Fitting a helical minibinder to a glutaredoxin

A surface that mixes nonpolar side chains with charged and hydrogen-bonding groups poses a chemical problem: a binder must cover the former without depriving the latter of polar partners. The site on this actinomycete glutaredoxin was such a surface, built mainly from loops and helices.

Target sequence: MTAAHDTEPVRITVVDAPGCHFCEDAHEALAAMVRAGHRLEVRTIGVGSSEGRALVQRHRAALSPLVLVDGAFFSHGRLPKGKLLQLLESRPSAPAHATTAEA

Starting binder, 85 residues: SNASEEDIELIAEMRANFLREILGDDEGEIERLIEMAARNLAIVFGVSVRKMRRILRRMLRLLRRNGGRLSEEEQRRIAREVLNQ

Predicted starting complex, target first:
Amino acid sequence: MTAAHDTEPVRITVVDAPGCHFCEDAHEALAAMVRAGHRLEVRTIGVGSSEGRALVQRHRAALSPLVLVDGAFFSHGRLPKGKLLQLLESRPSAPAHATTAEA
Amino acid sequence: SNASEEDIELIAEMRANFLREILGDDEGEIERLIEMAARNLAIVFGVSVRKMRRILRRMLRLLRRNGGRLSEEEQRRIAREVLNQ
Repeated sequence: MTAAHDTEPVRITVVDAPGCHFCEDAHEALAAMVRAGHRLEVRTIGVGSSEGRALVQRHRAALSPLVLVDGAFFSHGRLPKGKLLQLLESRPSAPAHATTAEA
Repeated sequence: SNASEEDIELIAEMRANFLREILGDDEGEIERLIEMAARNLAIVFGVSVRKMRRILRRMLRLLRRNGGRLSEEEQRRIAREVLNQ
């Protein structure tokens, strides 16, 4: 079942830092997922900005990048690509309130 | 530097969680992750990378000696001592 391809894109927030190899890898992975057909809206925030510092502090993220999925903490440091794909594929094909999963 | 008590407390809390997460990694990976965290947190808190690295290493040593436990008081003390140099 294809998750969410006809609904709002999944919002990805990346709080990144200069000279950060994990950050470069994360951006590459996200771009590849978009090319593969995943509907992602990627927003990048510098860790040095006021919003970036607040997000890092709020989510206790010692490593860059901090990655949020729809505003919820997902990872910090090396982006676990397999876990992210698993998360994206587990989403319902329609808004969550439209499906009863346990039948 | 004039780190606030709120910054000292937040620095202590953020580092304890991070350090507990990496305790199971090998020594080479731990050193790389500490360096990366030091650079990241130096930006976040507006302090030198050198100071942040010292805080992380001191906390890691104590965490290891205490079986993965480090009191909030000890964490704040280390952060305060290093940041006030």

All structures and binding effects described here were computed, not measured, and however reasonable they remain predictions. Every mutation was in the binder, and each mutant was made from and compared with the parent sequence, the best design at that point.

D7E+N40T changed a helix 1 residue with no lasting target contact and a helix 2 asparagine that hydrogen-bonded to target S64 and the backbone of target A61 and A62. The mutant was predicted to bind more tightly and became the parent sequence. T40 kept the S64 bond and rested against A62, while binder E29 gained a salt bridge to target R78. E7 made no steady contact, so threonine's mix of hydroxyl and methyl groups was the likelier cause.

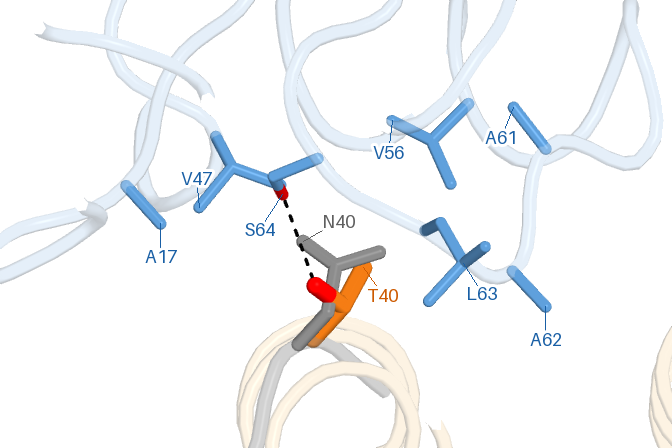
N40T near target A61, A62 and S64, with the old side chain gray, the new one orange and target residues blue. Each close-up shows one of several predicted models, with close polar atoms joined by dashes; the description keeps to bonds found in a majority of the models.

M36R+T40N replaced a methionine touching target F22 and the threonine beside target A62 and S64. It was expected to weaken the complex greatly. R36 still reached F22 and N40 regained its backbone bonds, but binder E29 lost target R78 and binder L33 lost target L63. Charge beside an aromatic ring, the loss of threonine, or both may have been responsible.

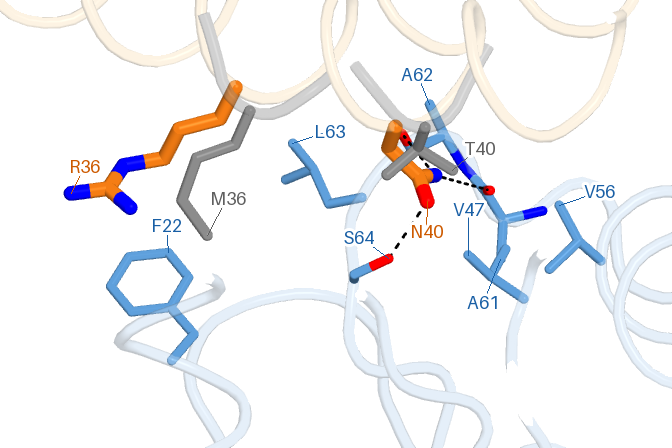
M36R+T40N near target F22, A62 and S64.

R32Y+L83A altered a helix 2 arginine lying near the like charge of target R78, and a helix 4 leucine outside the interface. Predictions suggested tighter binding, and both mutations were carried forward. Y32 settled against target F22, although binder M36 left that ring and the E29 salt bridge disappeared. Exchanging repulsion for an aromatic contact probably helped; A83 made no steady contact.

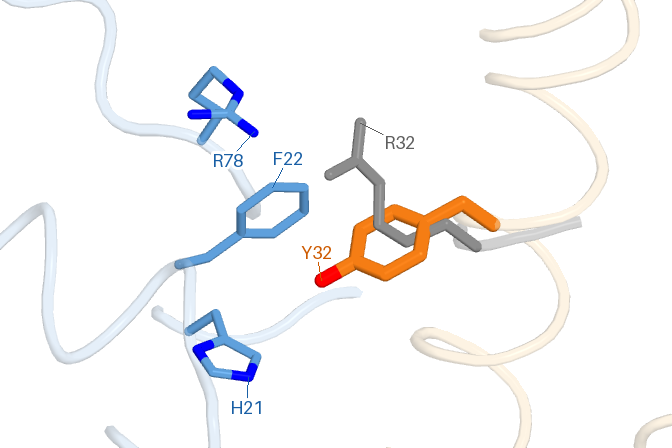
R32Y near target H21, F22 and R78.

E21S+T40W removed a helix 1 hydrogen bond to target H76, along with the threonine at target S64. Modelled binding was about equal to that of the parent sequence, which was retained. S21 lost contact, while W40 spread across target residues including V15, V47, V56 and L63 and bonded to the A61 backbone. Binder A37 and L41 lost target A62, so gains and losses may have cancelled.

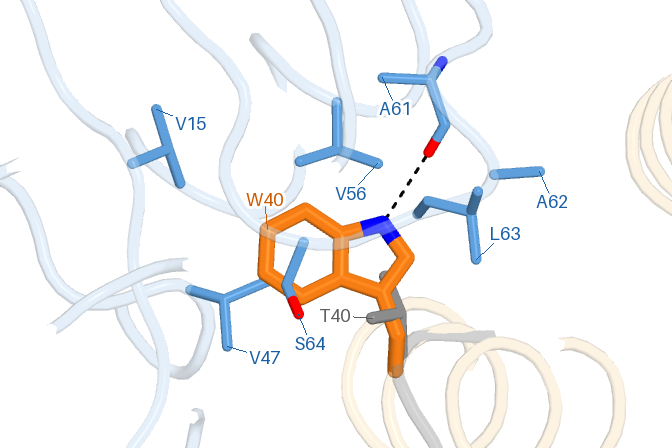
T40W among target V15, V47, V56 and L63.

E13A+F18N changed two helix 1 residues, one salt-bridged to target R60 and the other lying against target A62 and L63. A much weaker complex was expected. A13 still touched R60 but could not pair with its charge, and N18 bonded to the A62 backbone but lost L63. That hydrogen bond apparently could not repay the lost ion pair and nonpolar cover.

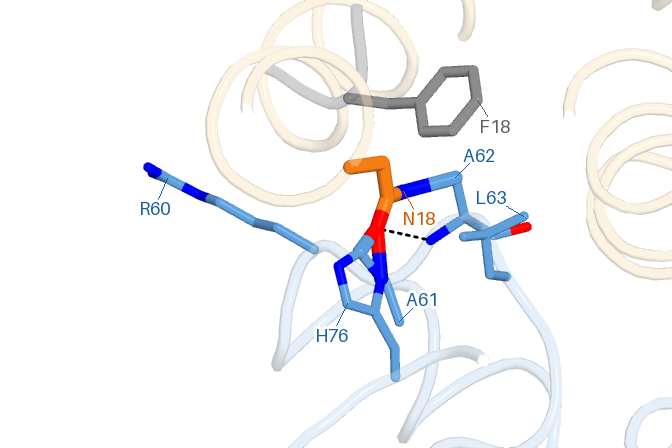
F18N near target A62 and L63.

F18Y+E21N added a hydroxyl to the ring beside target A62 and L63 and replaced the partner of target H76. This mutant was predicted to bind far less tightly, and it could not be placed reliably on the target. Since E21S had been tolerated in another pairing, a poorly accommodated hydroxyl was the stronger suspect.

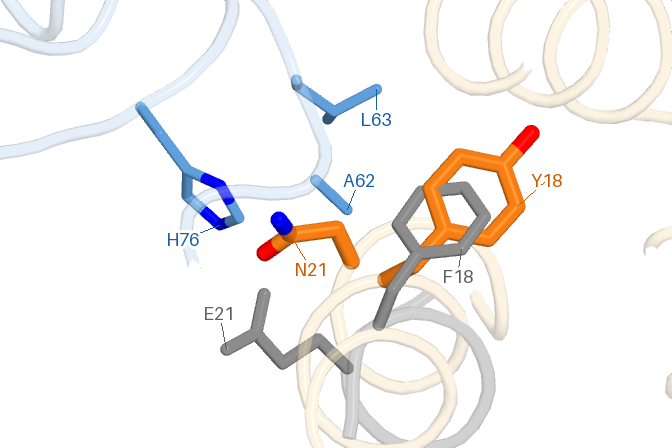
F18Y+E21N near target A62, L63 and H76.

V44T+F45R changed the helix 2 pair facing a target helix, where V44 touched R53, V56 and Q57, and F45 touched Q57. The computed result was far looser binding, with no dependable bound structure. Although partly polar, this target patch may have needed nonpolar cover, and an arginine could also have been repelled by target R53.

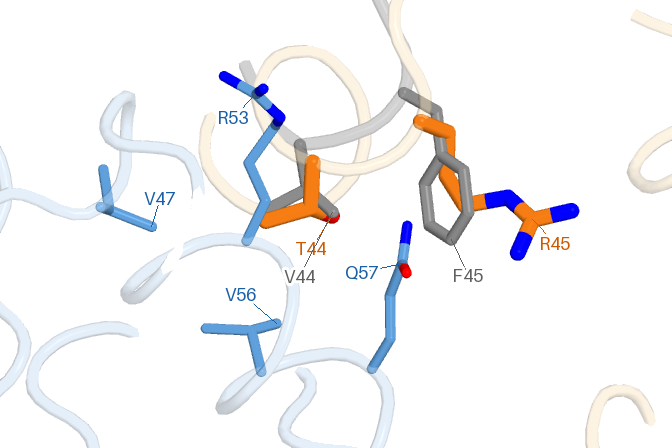
V44T+F45R near target R53, V56 and Q57.

Y32R+M59I replaced the tyrosine against target F22 and a noncontacting helix 3 methionine. It was expected to weaken the complex severely, and its position on the target became uncertain. This agreed with a preference for tyrosine at 32, though I59 might also have disturbed the binder's fold.

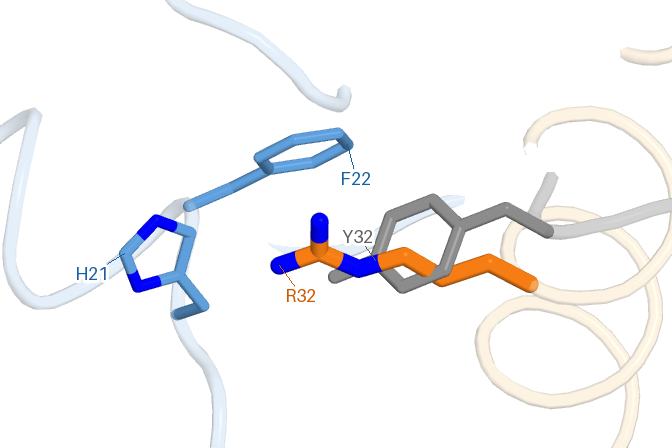
Y32R near target H21 and F22.

E13R+I43K put positive charges in place of the partner of target R60 and a helix 2 isoleucine touching target V47. The models pointed to much weaker binding and gave no trustworthy arrangement. Arginine facing arginine and lysine beside valine were both plausible liabilities.

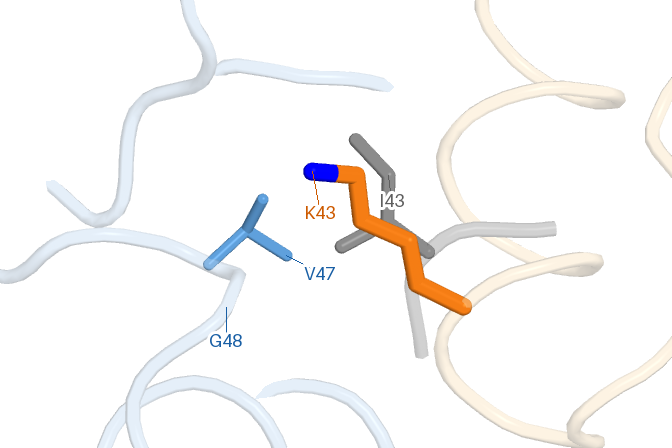
I43K near target V47 and G48.

F18W+E21P enlarged the ring at target A62 and L63 and replaced the glutamate bonded to target H76. Predicted binding was far looser. W18 reached target R60, A61 and H76 while keeping A62, but lost L63, and P21 made no steady contact. The larger ring may have fitted poorly, and proline may have distorted helix 1.

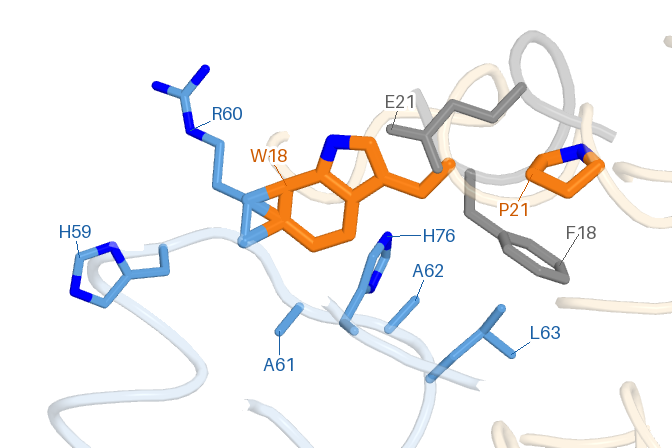
F18W+E21P near target R60, A62, L63 and H76.

L10D+I43V changed a helix 1 leucine touching target Q57 and R60 and shortened the isoleucine at target V47. The complex was expected to be much weaker. V43 kept its contact, and D10 formed a salt bridge with R60 but lost Q57. Leucine's cover of those long side chains was probably worth more than another ion pair.

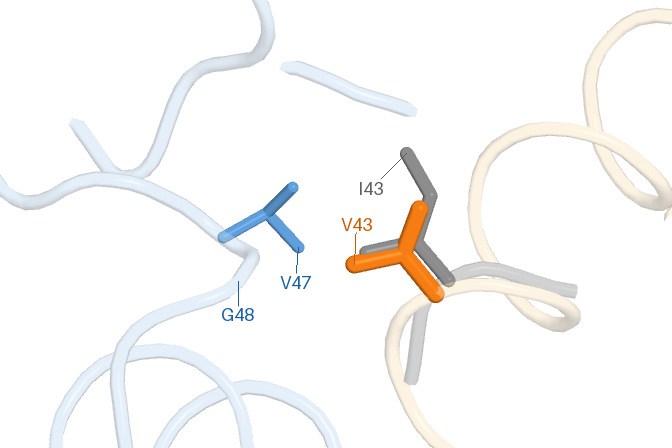
I43V near target V47 and G48.

E13N+A37Y neutralized the partner of target R60 and enlarged a helix 2 alanine touching target A62. The mutant was predicted to bind far less tightly, with no convincing complex. Tyrosine may have crowded the target loop, while asparagine could not supply the salt bridge.

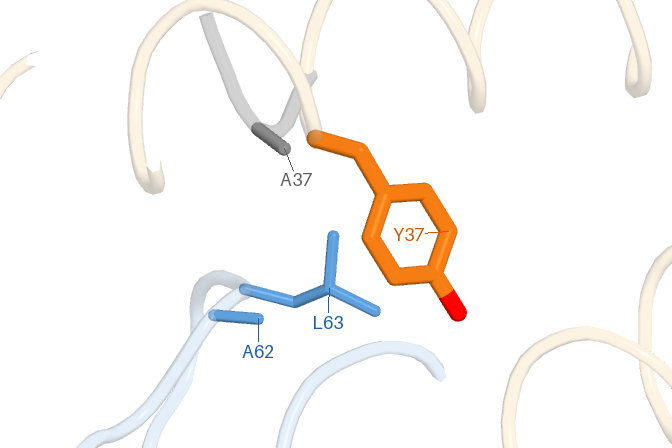
A37Y near target A62 and L63.

L41R+F45S replaced helix 2 residues that met target A62 and Q57, respectively. Modelling gave much looser binding and left the binder's placement unresolved. Introducing a charge and removing a ring probably stripped away useful nonpolar surface.

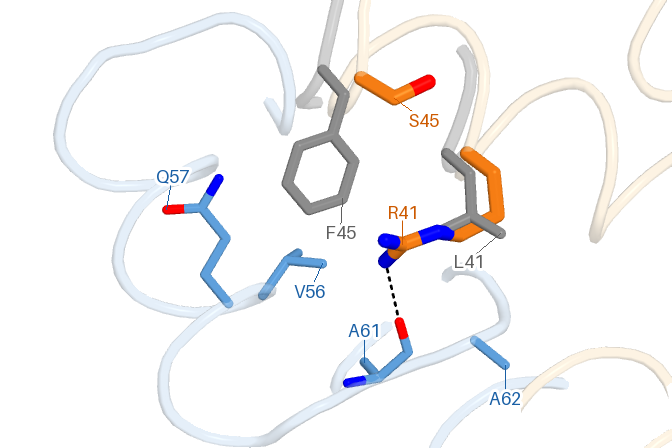
L41R+F45S near target V56, Q57, A61 and A62.

M14I+I43T changed a helix 1 methionine touching target R60 and A61, and the isoleucine at target V47. It was expected to strengthen the complex and became the parent sequence. I14 kept R60 and exchanged A61 for A62, while T43 still touched V47. The branched isoleucine may have fitted the loop better, and threonine may have suited a partly exposed position, but their effects were not separated.

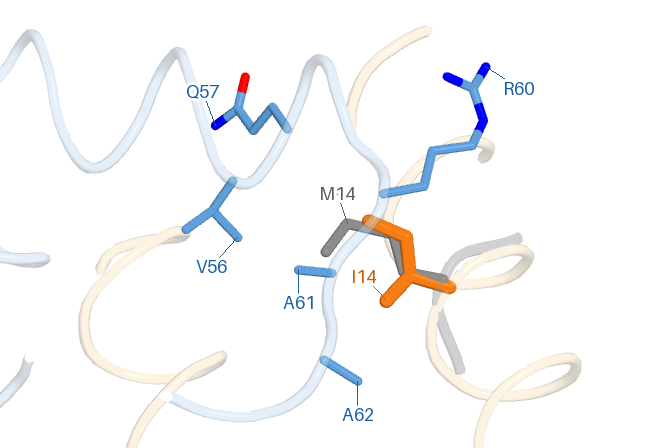
M14I near target R60, A61 and A62.

R20K+L56F altered residues in helices 1 and 3, neither in steady contact with the target. Predictions indicated weaker binding. Neither replacement gained a contact, so the interface offered no explanation.

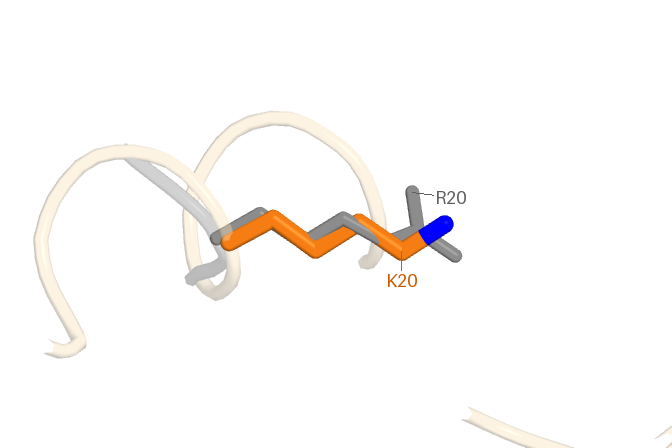
R20K, with no target residue near enough to draw.

L56F+V82E changed noncontacting residues in helices 3 and 4. Computed binding was looser. The new side chains stayed off the target, but binder L33 lost target L63. Phenylalanine at 56, common to this mutant and the preceding one, may have disturbed the binder's own packing.

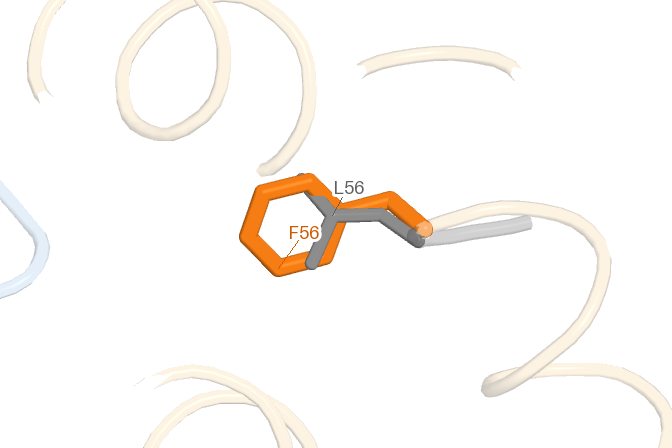
L56F, with no target residue near enough to draw.

G24S+T43I replaced a noncontacting loop glycine and the threonine at target V47. It was expected to weaken the complex. I43 still touched V47 and S24 made no steady contact. The result was consistent with a preference for threonine, although serine might have strained the loop.

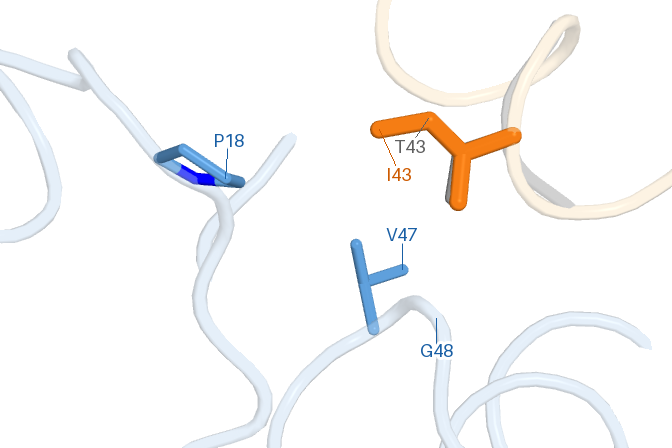
T43I near target P18, V47 and G48.

T40N+V44E changed the threonine bonded to target S64 and its backbone, and the valine against target R53, V56 and Q57. The mutant was predicted to bind far less tightly and had no reliable bound arrangement. Asparagine had been workable in the starting design, so burying a carboxylate near V56 was probably the greater cost.

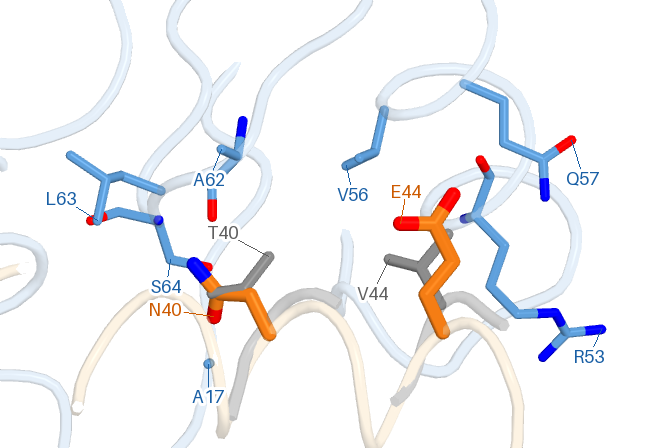
T40N+V44E overlaid on the parent's pose, near target R53, V56, Q57 and S64.

The best design carried D7E+M14I+R32Y+N40T+I43T+L83A. Its interface was modelled with confidence, and it was predicted to bind far better than the starting binder.

Final sequence: SNASEEEIELIAEIRANFLREILGDDEGEIEYLIEMAARTLATVFGVSVRKMRRILRRMLRLLRRNGGRLSEEEQRRIAREVANQ

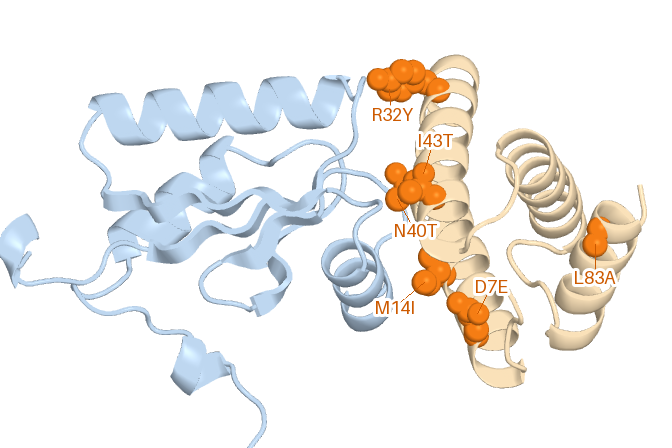
The final complex, with the target pale blue, the binder pale orange and the changed side chains as orange spheres.

The predictions favored nonpolar cover of the target's R60 to L63 loop by binder I14, F18, L33, L41 and a small A37, and of the neighboring target helix by binder L10, V44 and F45. They also favored an aromatic residue at binder 32 against target F22, glutamate at 13 for target R60, threonine at 40 for target S64 and, less certainly, threonine at 43 beside target V47. Position 40 had room for tryptophan in a mutant that also gave up the bond to target H76, with no net gain. Because mutations came in pairs, each preference remained an inference. The changes to avoid appeared to be charged or polar replacements at binder 10, 18, 41, 44 and 45, extra bulk at 18, 37 or 56, and positive charge facing the target's arginines.